The target is a bacterial DUF2283 domain-containing protein.

Target sequence: MAKTLAVTQFIREVCEAAPYLKRLPSHHLWIDYDKEADTLYVSFERPQRATDSVLRDDNVLLRYRGKKLVGITVIGTKPLRIKVNGK

Starting minibinder sequence: SLSPLDMIILLLRKIRSFFKEIAEEEEEEEEEEEGSKSRYKMEIFIDPNTGKISKLKALGETIYLPN

The predicted pose of the binder on its target:
């Protein structure tokens, strides 16, 4: 159906990013999207067994075990209360 | 300046947006269905020798890519 074509074009975009993916500590990525949380979870190991997390100012959480990056969480940007424009 | 990590994050944001659009489209078409899908999975396999993606799994599909 139309999803197959959209998936194909999406895959091309992912492949263009492959040179950057090579720098990751793992060559197998598990990706989960949670619609209710609007959050993408990326794991480089399962289980991650993370010991530290660093939240960036752009709502991206980097998860570490020691000095090894073991996961990334991309938190969706939700509308702020000011989106109702200070009524 | 964009680091390699920043470039990866940009990709992950595109992946999130892709699944969000799919989820919203399916929700509109399946309003009557109970227990509609709320989670979407993907796997990326990278060939460590070439740095190219060798296989992707998404939306119930497995796609093998040539080197």

All structures and binding effects described here came from computational prediction, not from experiment.

## Trial 1

With L12I/I44Y/L59A, the binder ranked far lower than the starting design. In its first helix, I12 kept target V42, I72 and V74 but lost L40. On its first strand, Y44 retained the backbone hydrogen bond to target L29, while the side chain left L29 and reached T8 and I11. A59 gave up a faint contact with target V7. A large, polar-tipped ring may fit poorly among these aliphatic residues, though no swap was isolated.

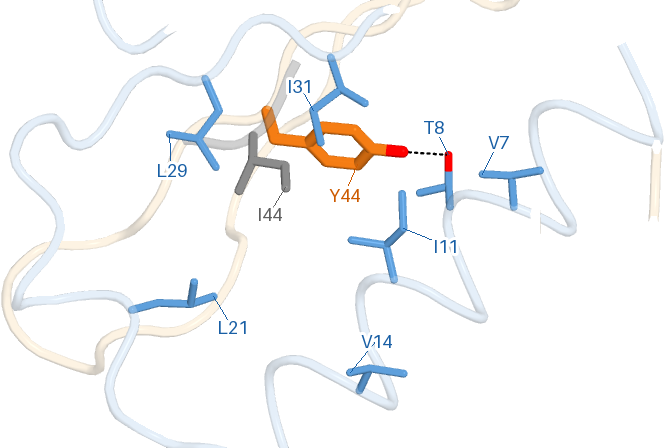
I44Y near target T8, I11, L29 and I31, with the old side chain gray, the new one orange and target residues blue. These views use one predicted model apiece and draw its polar contacts as dashes; the discussion ignores those that don't recur across predictions.

## Trial 2

Predicted binding was reduced by R13M/I15L/A23L. Binder R13 had formed a salt bridge with target D58 and a hydrogen bond to its backbone, and methionine could only rest against that residue. L15 kept the same neighbors, and L23 added target Y33. The lost polar pairing was the likeliest cost.

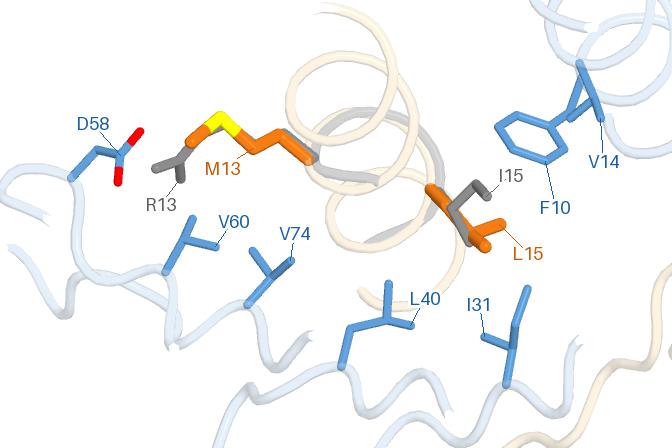
I15L and R13M with target F10, I31, L40 and D58.

## Trial 3

The I15R/F19N variant underperformed in silico, and its pose shifted. Binder I15 had sat among target F10, I31 and L40, of which arginine kept only F10. N19 lost the aromatic contact with target Y33. Charged and polar groups probably suited this hydrophobic patch poorly.

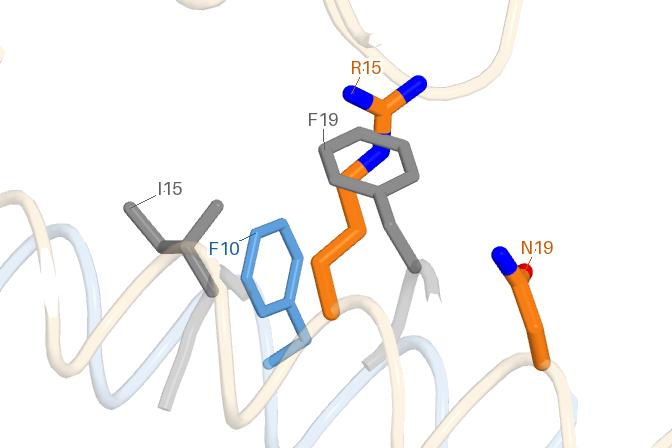
I15R and F19N with target F10, the old binder overlaid on the new pose.

## Trial 4

K20E/R39Q left predicted binding essentially unchanged. Reversing the charge at binder position 20 traded a salt bridge with target D38 for one with K78, which binder E24 also engaged. Q39 lost the salt bridge to target D34. The new pairings may have offset the old, as this edge of the target offered both charges.

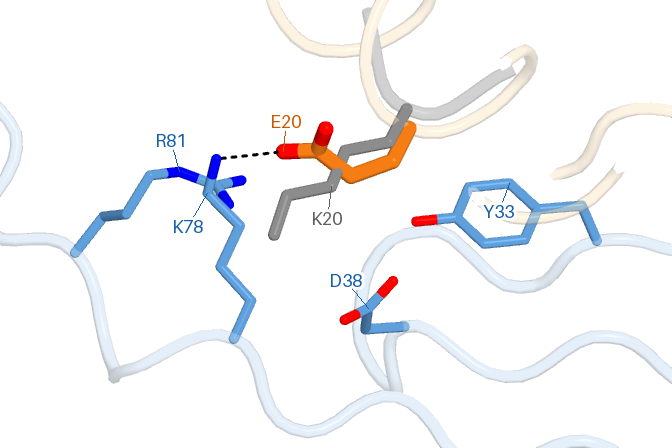
K20E with target Y33, D38, K78 and R81.

## Trial 5

The I8A/L12F/I15T variant outperformed the starting design in silico and became the current lead. Binder F12 kept target V42 and I72, released L40 and V74, and extended to L21, L24 and L29. The smaller A8 withdrew from target Y20 and L21, while T15 kept F10 and L40 but lost I31. Shrinking position 8 may have made room for the ring to span this hydrophobic pocket, although the swaps were not tested separately.

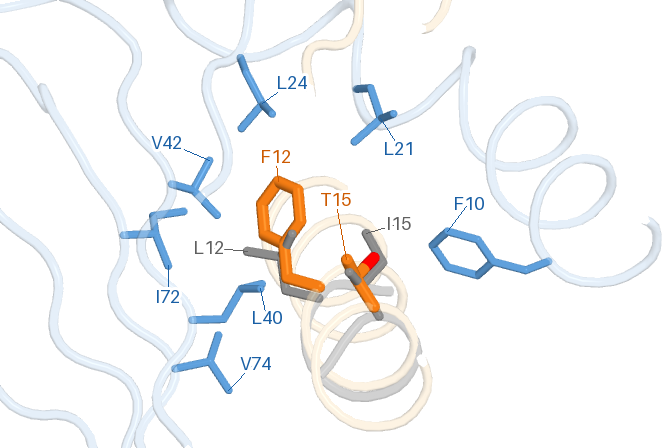
L12F and I15T among target F10, L21, L24, L40, V42 and I72.

## Trial 6

T15L/E32Q was predicted to be neutral. Binder L15 touched target F10 but no longer L40, and loop position 32 stayed clear of the target. Extra hydrophobic bulk at position 15 brought no evident gain, so threonine stayed.

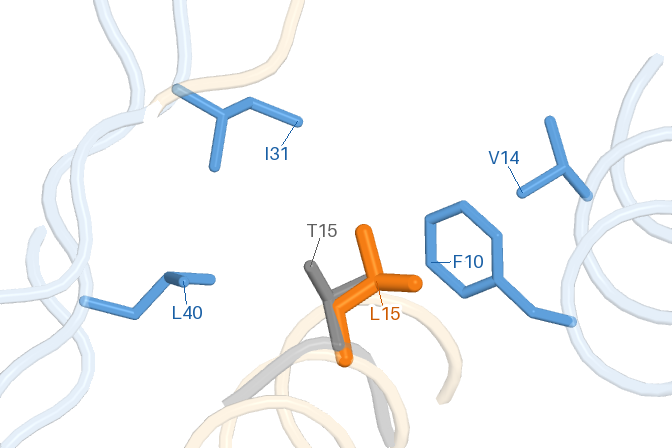
T15L with target F10, V14, I31 and L40.

## Trial 7

R16N/F18A/Y40S sharply reduced predicted binding. Binder R16 had lain along target Y33, L40 and G76 and formed a salt bridge with D38, whereas the shorter asparagine hydrogen-bonded to T77 instead. A18 lost target V7, and S40 kept its backbone bond to target Y33 without the ring's contacts with Y33 and K35. Trimming these large side chains together probably removed too much buried surface.

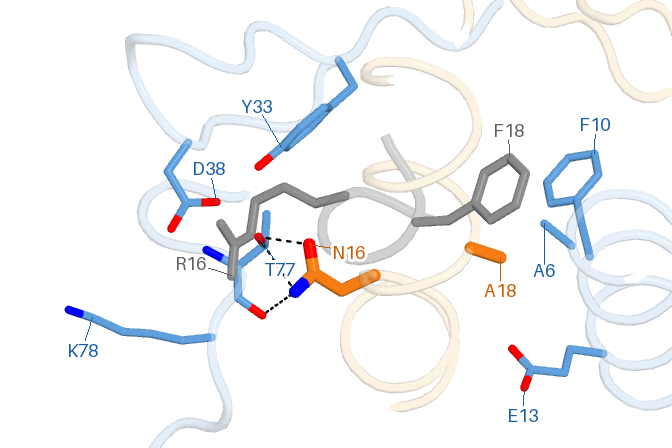
R16N and F18A near target F10, Y33, D38 and T77.

## Trial 8

The M7W/E29Q/I46L variant ranked about level with the current lead. Binder W7 met target Y20 as methionine had, and Q29 gave up only a marginal contact with target K3. L46 preserved the contacts with target L21, K22 and H27, including the backbone bond to H27, suggesting that either aliphatic shape fitted.

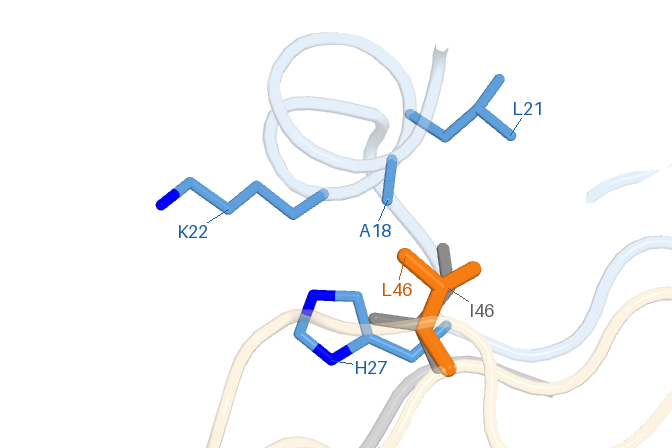
I46L with target A18, L21, K22 and H27.

## Trial 9

L5I/F18V/M42W was predicted to be strongly deleterious. Binder M42 had nestled among target F10, V14 and I31. Tryptophan kept the backbone bond to I31, but its side chain met only F10. V18 exchanged target V7 and F10 for A6, and I5 settled against target L69. A rigid indole may fit where methionine did only with difficulty, but this was also another large drop involving the loss of binder F18.

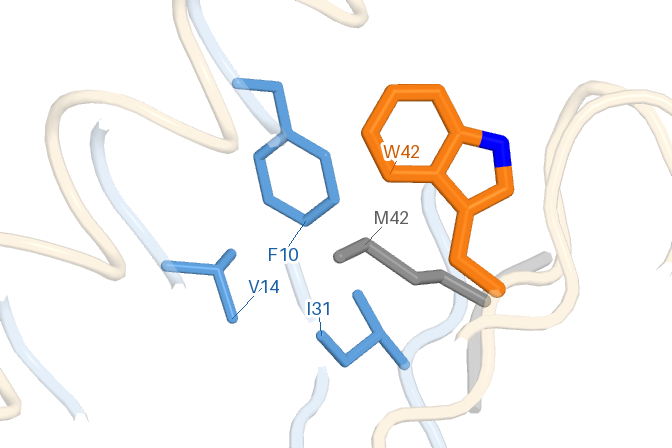
M42W with target F10, V14 and I31.

## Trial 10

With F45W/I46H/P48F, the design ranked lower. Binder W45 still lay against target H28, and F48 added contacts with target S26 and H27. H46 gained a hydrogen bond to the backbone of target S26 but lost K22. Position 46 may prefer an aliphatic group, though the added aromatic bulk could also have been responsible.

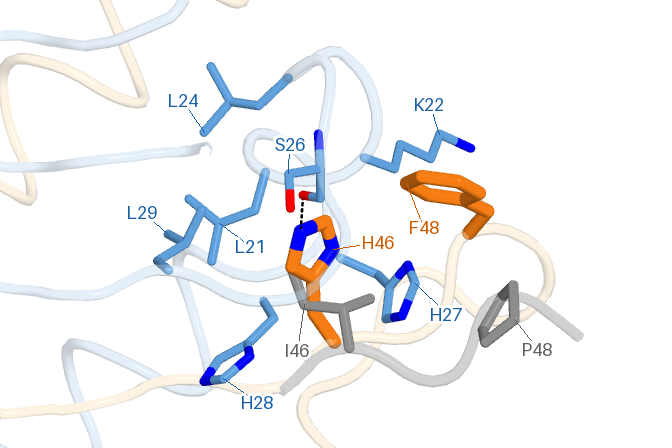
I46H and P48F near target L21, K22, S26 and H27.

## Trial 11

Predicted binding improved with K14R/R39H, and this variant became the current lead. Binder K14 had only grazed target F10 and E13, while arginine lay against both and formed a salt bridge with E13. Binder R39 had no lasting contact in the previous lead, but histidine hydrogen-bonded to target D32 and touched D34. Both swaps engaged acidic residues, and either or both could explain the gain.

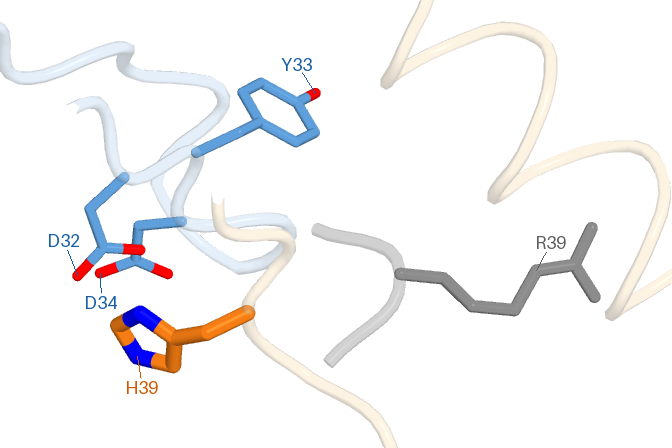
R39H with target D32, Y33 and D34, the old binder overlaid on the new pose.

## Trial 12

F45I/I53L underperformed the current lead in silico. Binder I45 still touched target H28, though without an aromatic face. In a binder loop, L53 kept target V14 and C15 but lost A18, and binder L56 also left target V14. A looser fit against this target helix was a plausible cause.

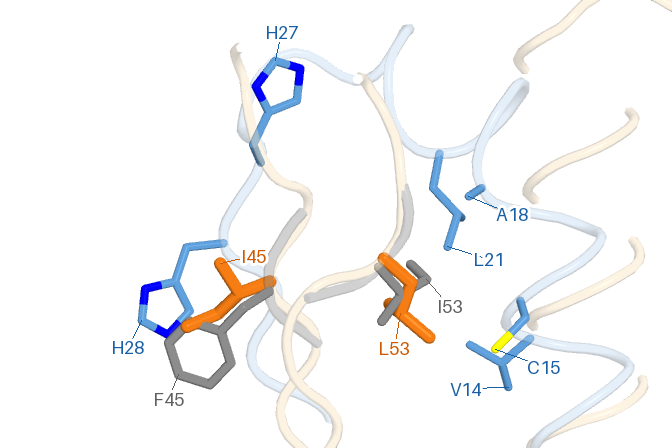
I53L and F45I with target V14, C15, A18 and H28.

## Trial 13

F19L/A23E was predicted to be deleterious. Binder L19 still met target Y33, and E23 touched target K35 without forming a salt bridge. Binder Y40 lost its side-chain contact with target Y33, hinting at a disturbed aromatic cluster, but the contacts did not clearly explain the drop.

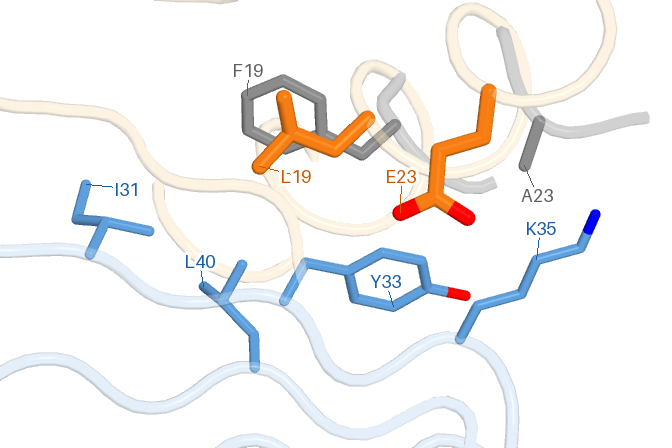
F19L and A23E with target I31, Y33, K35 and L40.

## Trial 14

Predicted binding held steady with M7R/S38K. Binder R7 lay against target Y20, as methionine and tryptophan had. K38 retained the hydrogen bond to target K35, which ran between backbones and so needed no particular side chain.

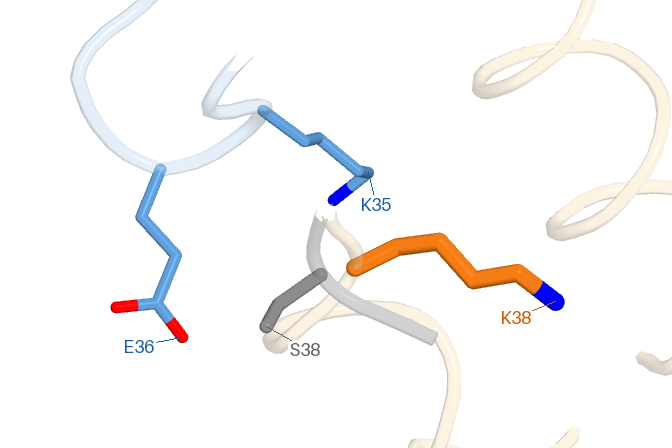
S38K with target K35 and E36.

## Trial 15

The I22V/E32K variant ranked about the same as the current lead. Neither binder position made a lasting contact with the target before or after, which probably explained why even a charge reversal was tolerated.

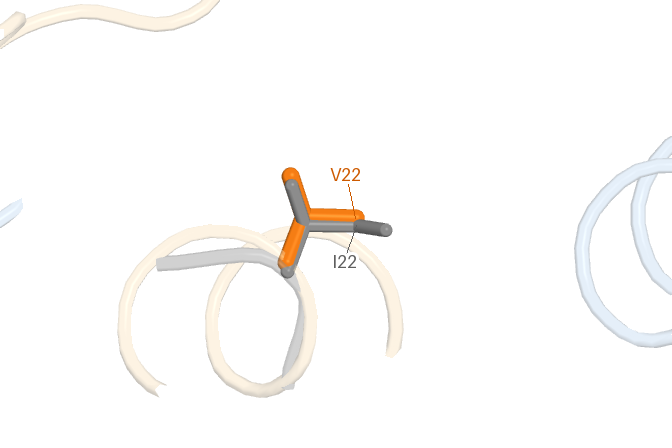
I22V, with no target residue close enough to be drawn.

## Trial 16

L5F/M7R/I46V had little effect on predicted binding. Binder F5 turned glancing contacts with target L24, L62, L69 and I72 into firm ones, and R7 again met target Y20. V46 kept target K22 and H27 but lost L21, which binder I44 picked up. These changes may have balanced out, and the swaps were not kept.

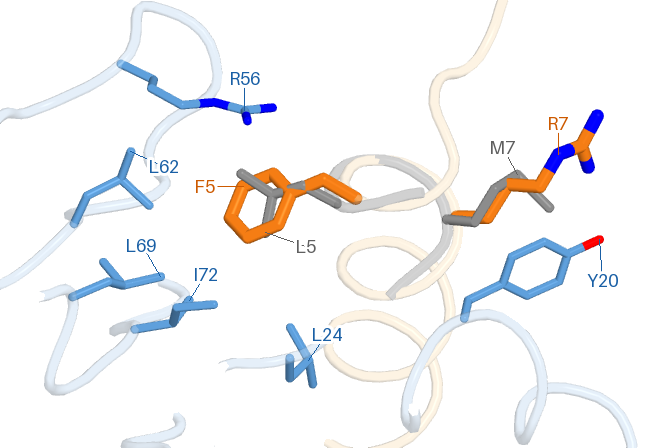
L5F and M7R with target Y20, L24, L62, L69 and I72.

## Trial 17

With F12W/K20Y/P48Q, predicted binding was reduced. Binder W12 added target I31 and L40 but lost L24, as did binder A8. Y20 replaced the salt bridge to target D38 with a contact against K78, and Q48 rested on target H27. The indole may have been too large for the pocket, although the lost charge pair was another candidate.

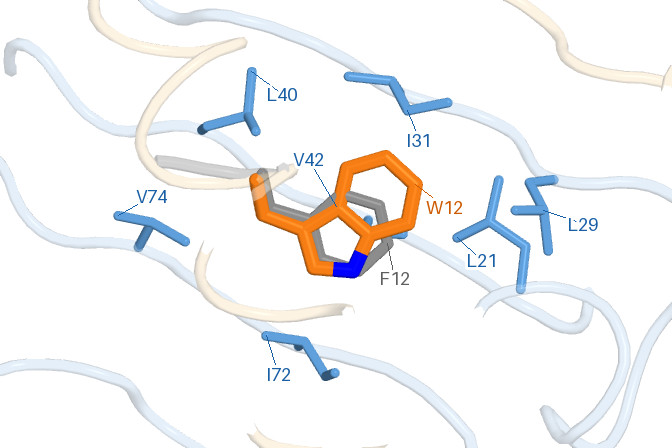
F12W among target L21, L29, I31, L40, V42 and I72.

## Trial 18

The E27D/E43D/I63V variant, with each side chain one carbon smaller, ranked lower. Binder D27 kept the salt bridge to target K35. D43 still hydrogen-bonded to target H28 but lost both its hydrogen bond and its packing with W30, and V63 only brushed target I11. Insufficient reach at positions 43 and 63 was a likely explanation.

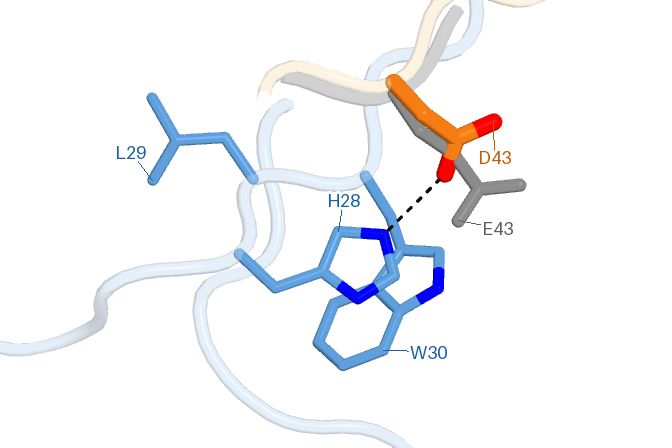
E43D with target H28, L29 and W30.

## Trial 19

F12L/I44L underperformed in silico. Back at binder position 12, leucine regained target L40 but gave up L21, L24 and L29. L44 kept its previous contacts and added target V14. This pointed to the loss of phenylalanine as the cost, though the swap at position 44 could not be excluded.

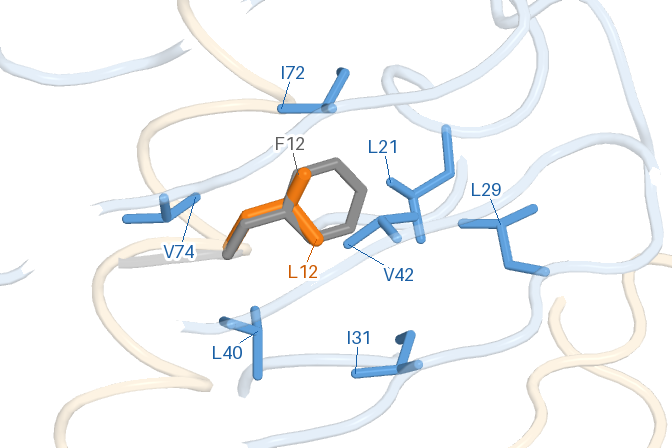
F12L among target L21, L29, L40, V42 and I72.

## The resulting design

The best design came from trial 11 and carried I8A/L12F/K14R/I15T/R39H. It ranked higher than the starting design, and its interface was predicted with confidence.

Final sequence: SLSPLDMAILLFRRTRSFFKEIAEEEEEEEEEEEGSKSHYKMEIFIDPNTGKISKLKALGETIYLPN

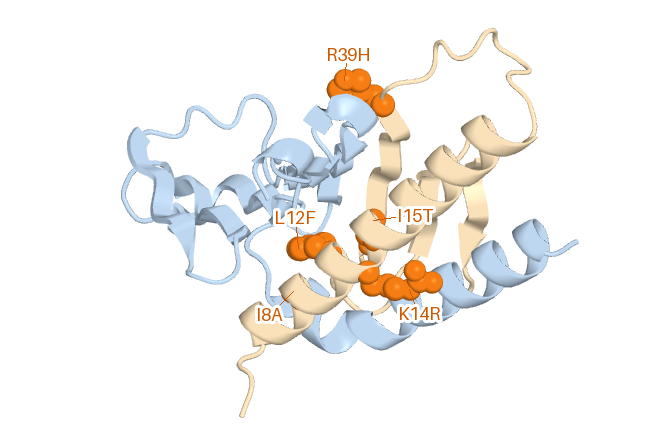
The final complex, with the target pale blue, the binder pale orange and side chains that differ from the start as orange spheres.

## What the predictions favor

The predictions favored a binder helix filling the target's hydrophobic surface, beside a strand whose positions 40, 42, 44 and 46 paired through the backbone with target Y33, I31, L29 and H27. Because swaps came in groups, the individual preferences remain inferences.

In the helix, the best option at position 12 was phenylalanine, alongside a small residue at 8, spanning target L21, L24, L29, V42 and I72. Position 15 accepted uncharged threonine or leucine, while aromatic F18 and F19 covered target F10 and Y33. Arginines at 13, 14 and 16 paired with target D58, E13 and D38.

Along the strand, the favored residues were H39 beside target D32, aromatic Y40, flexible M42, isoleucine at 44, a glutamate at 43 long enough to reach target W30, and an aliphatic residue at 46. Beyond it, binder I53 and I63 covered the target helix from I11 to A18. Binder positions 7, 22, 32 and 38 tolerated change.

The predictions argued against bulky rings at binder positions 42 and 44, a charge at 15, smaller replacements for R16, F18, F19, Y40 or E43, and giving up the salt bridge made by R13.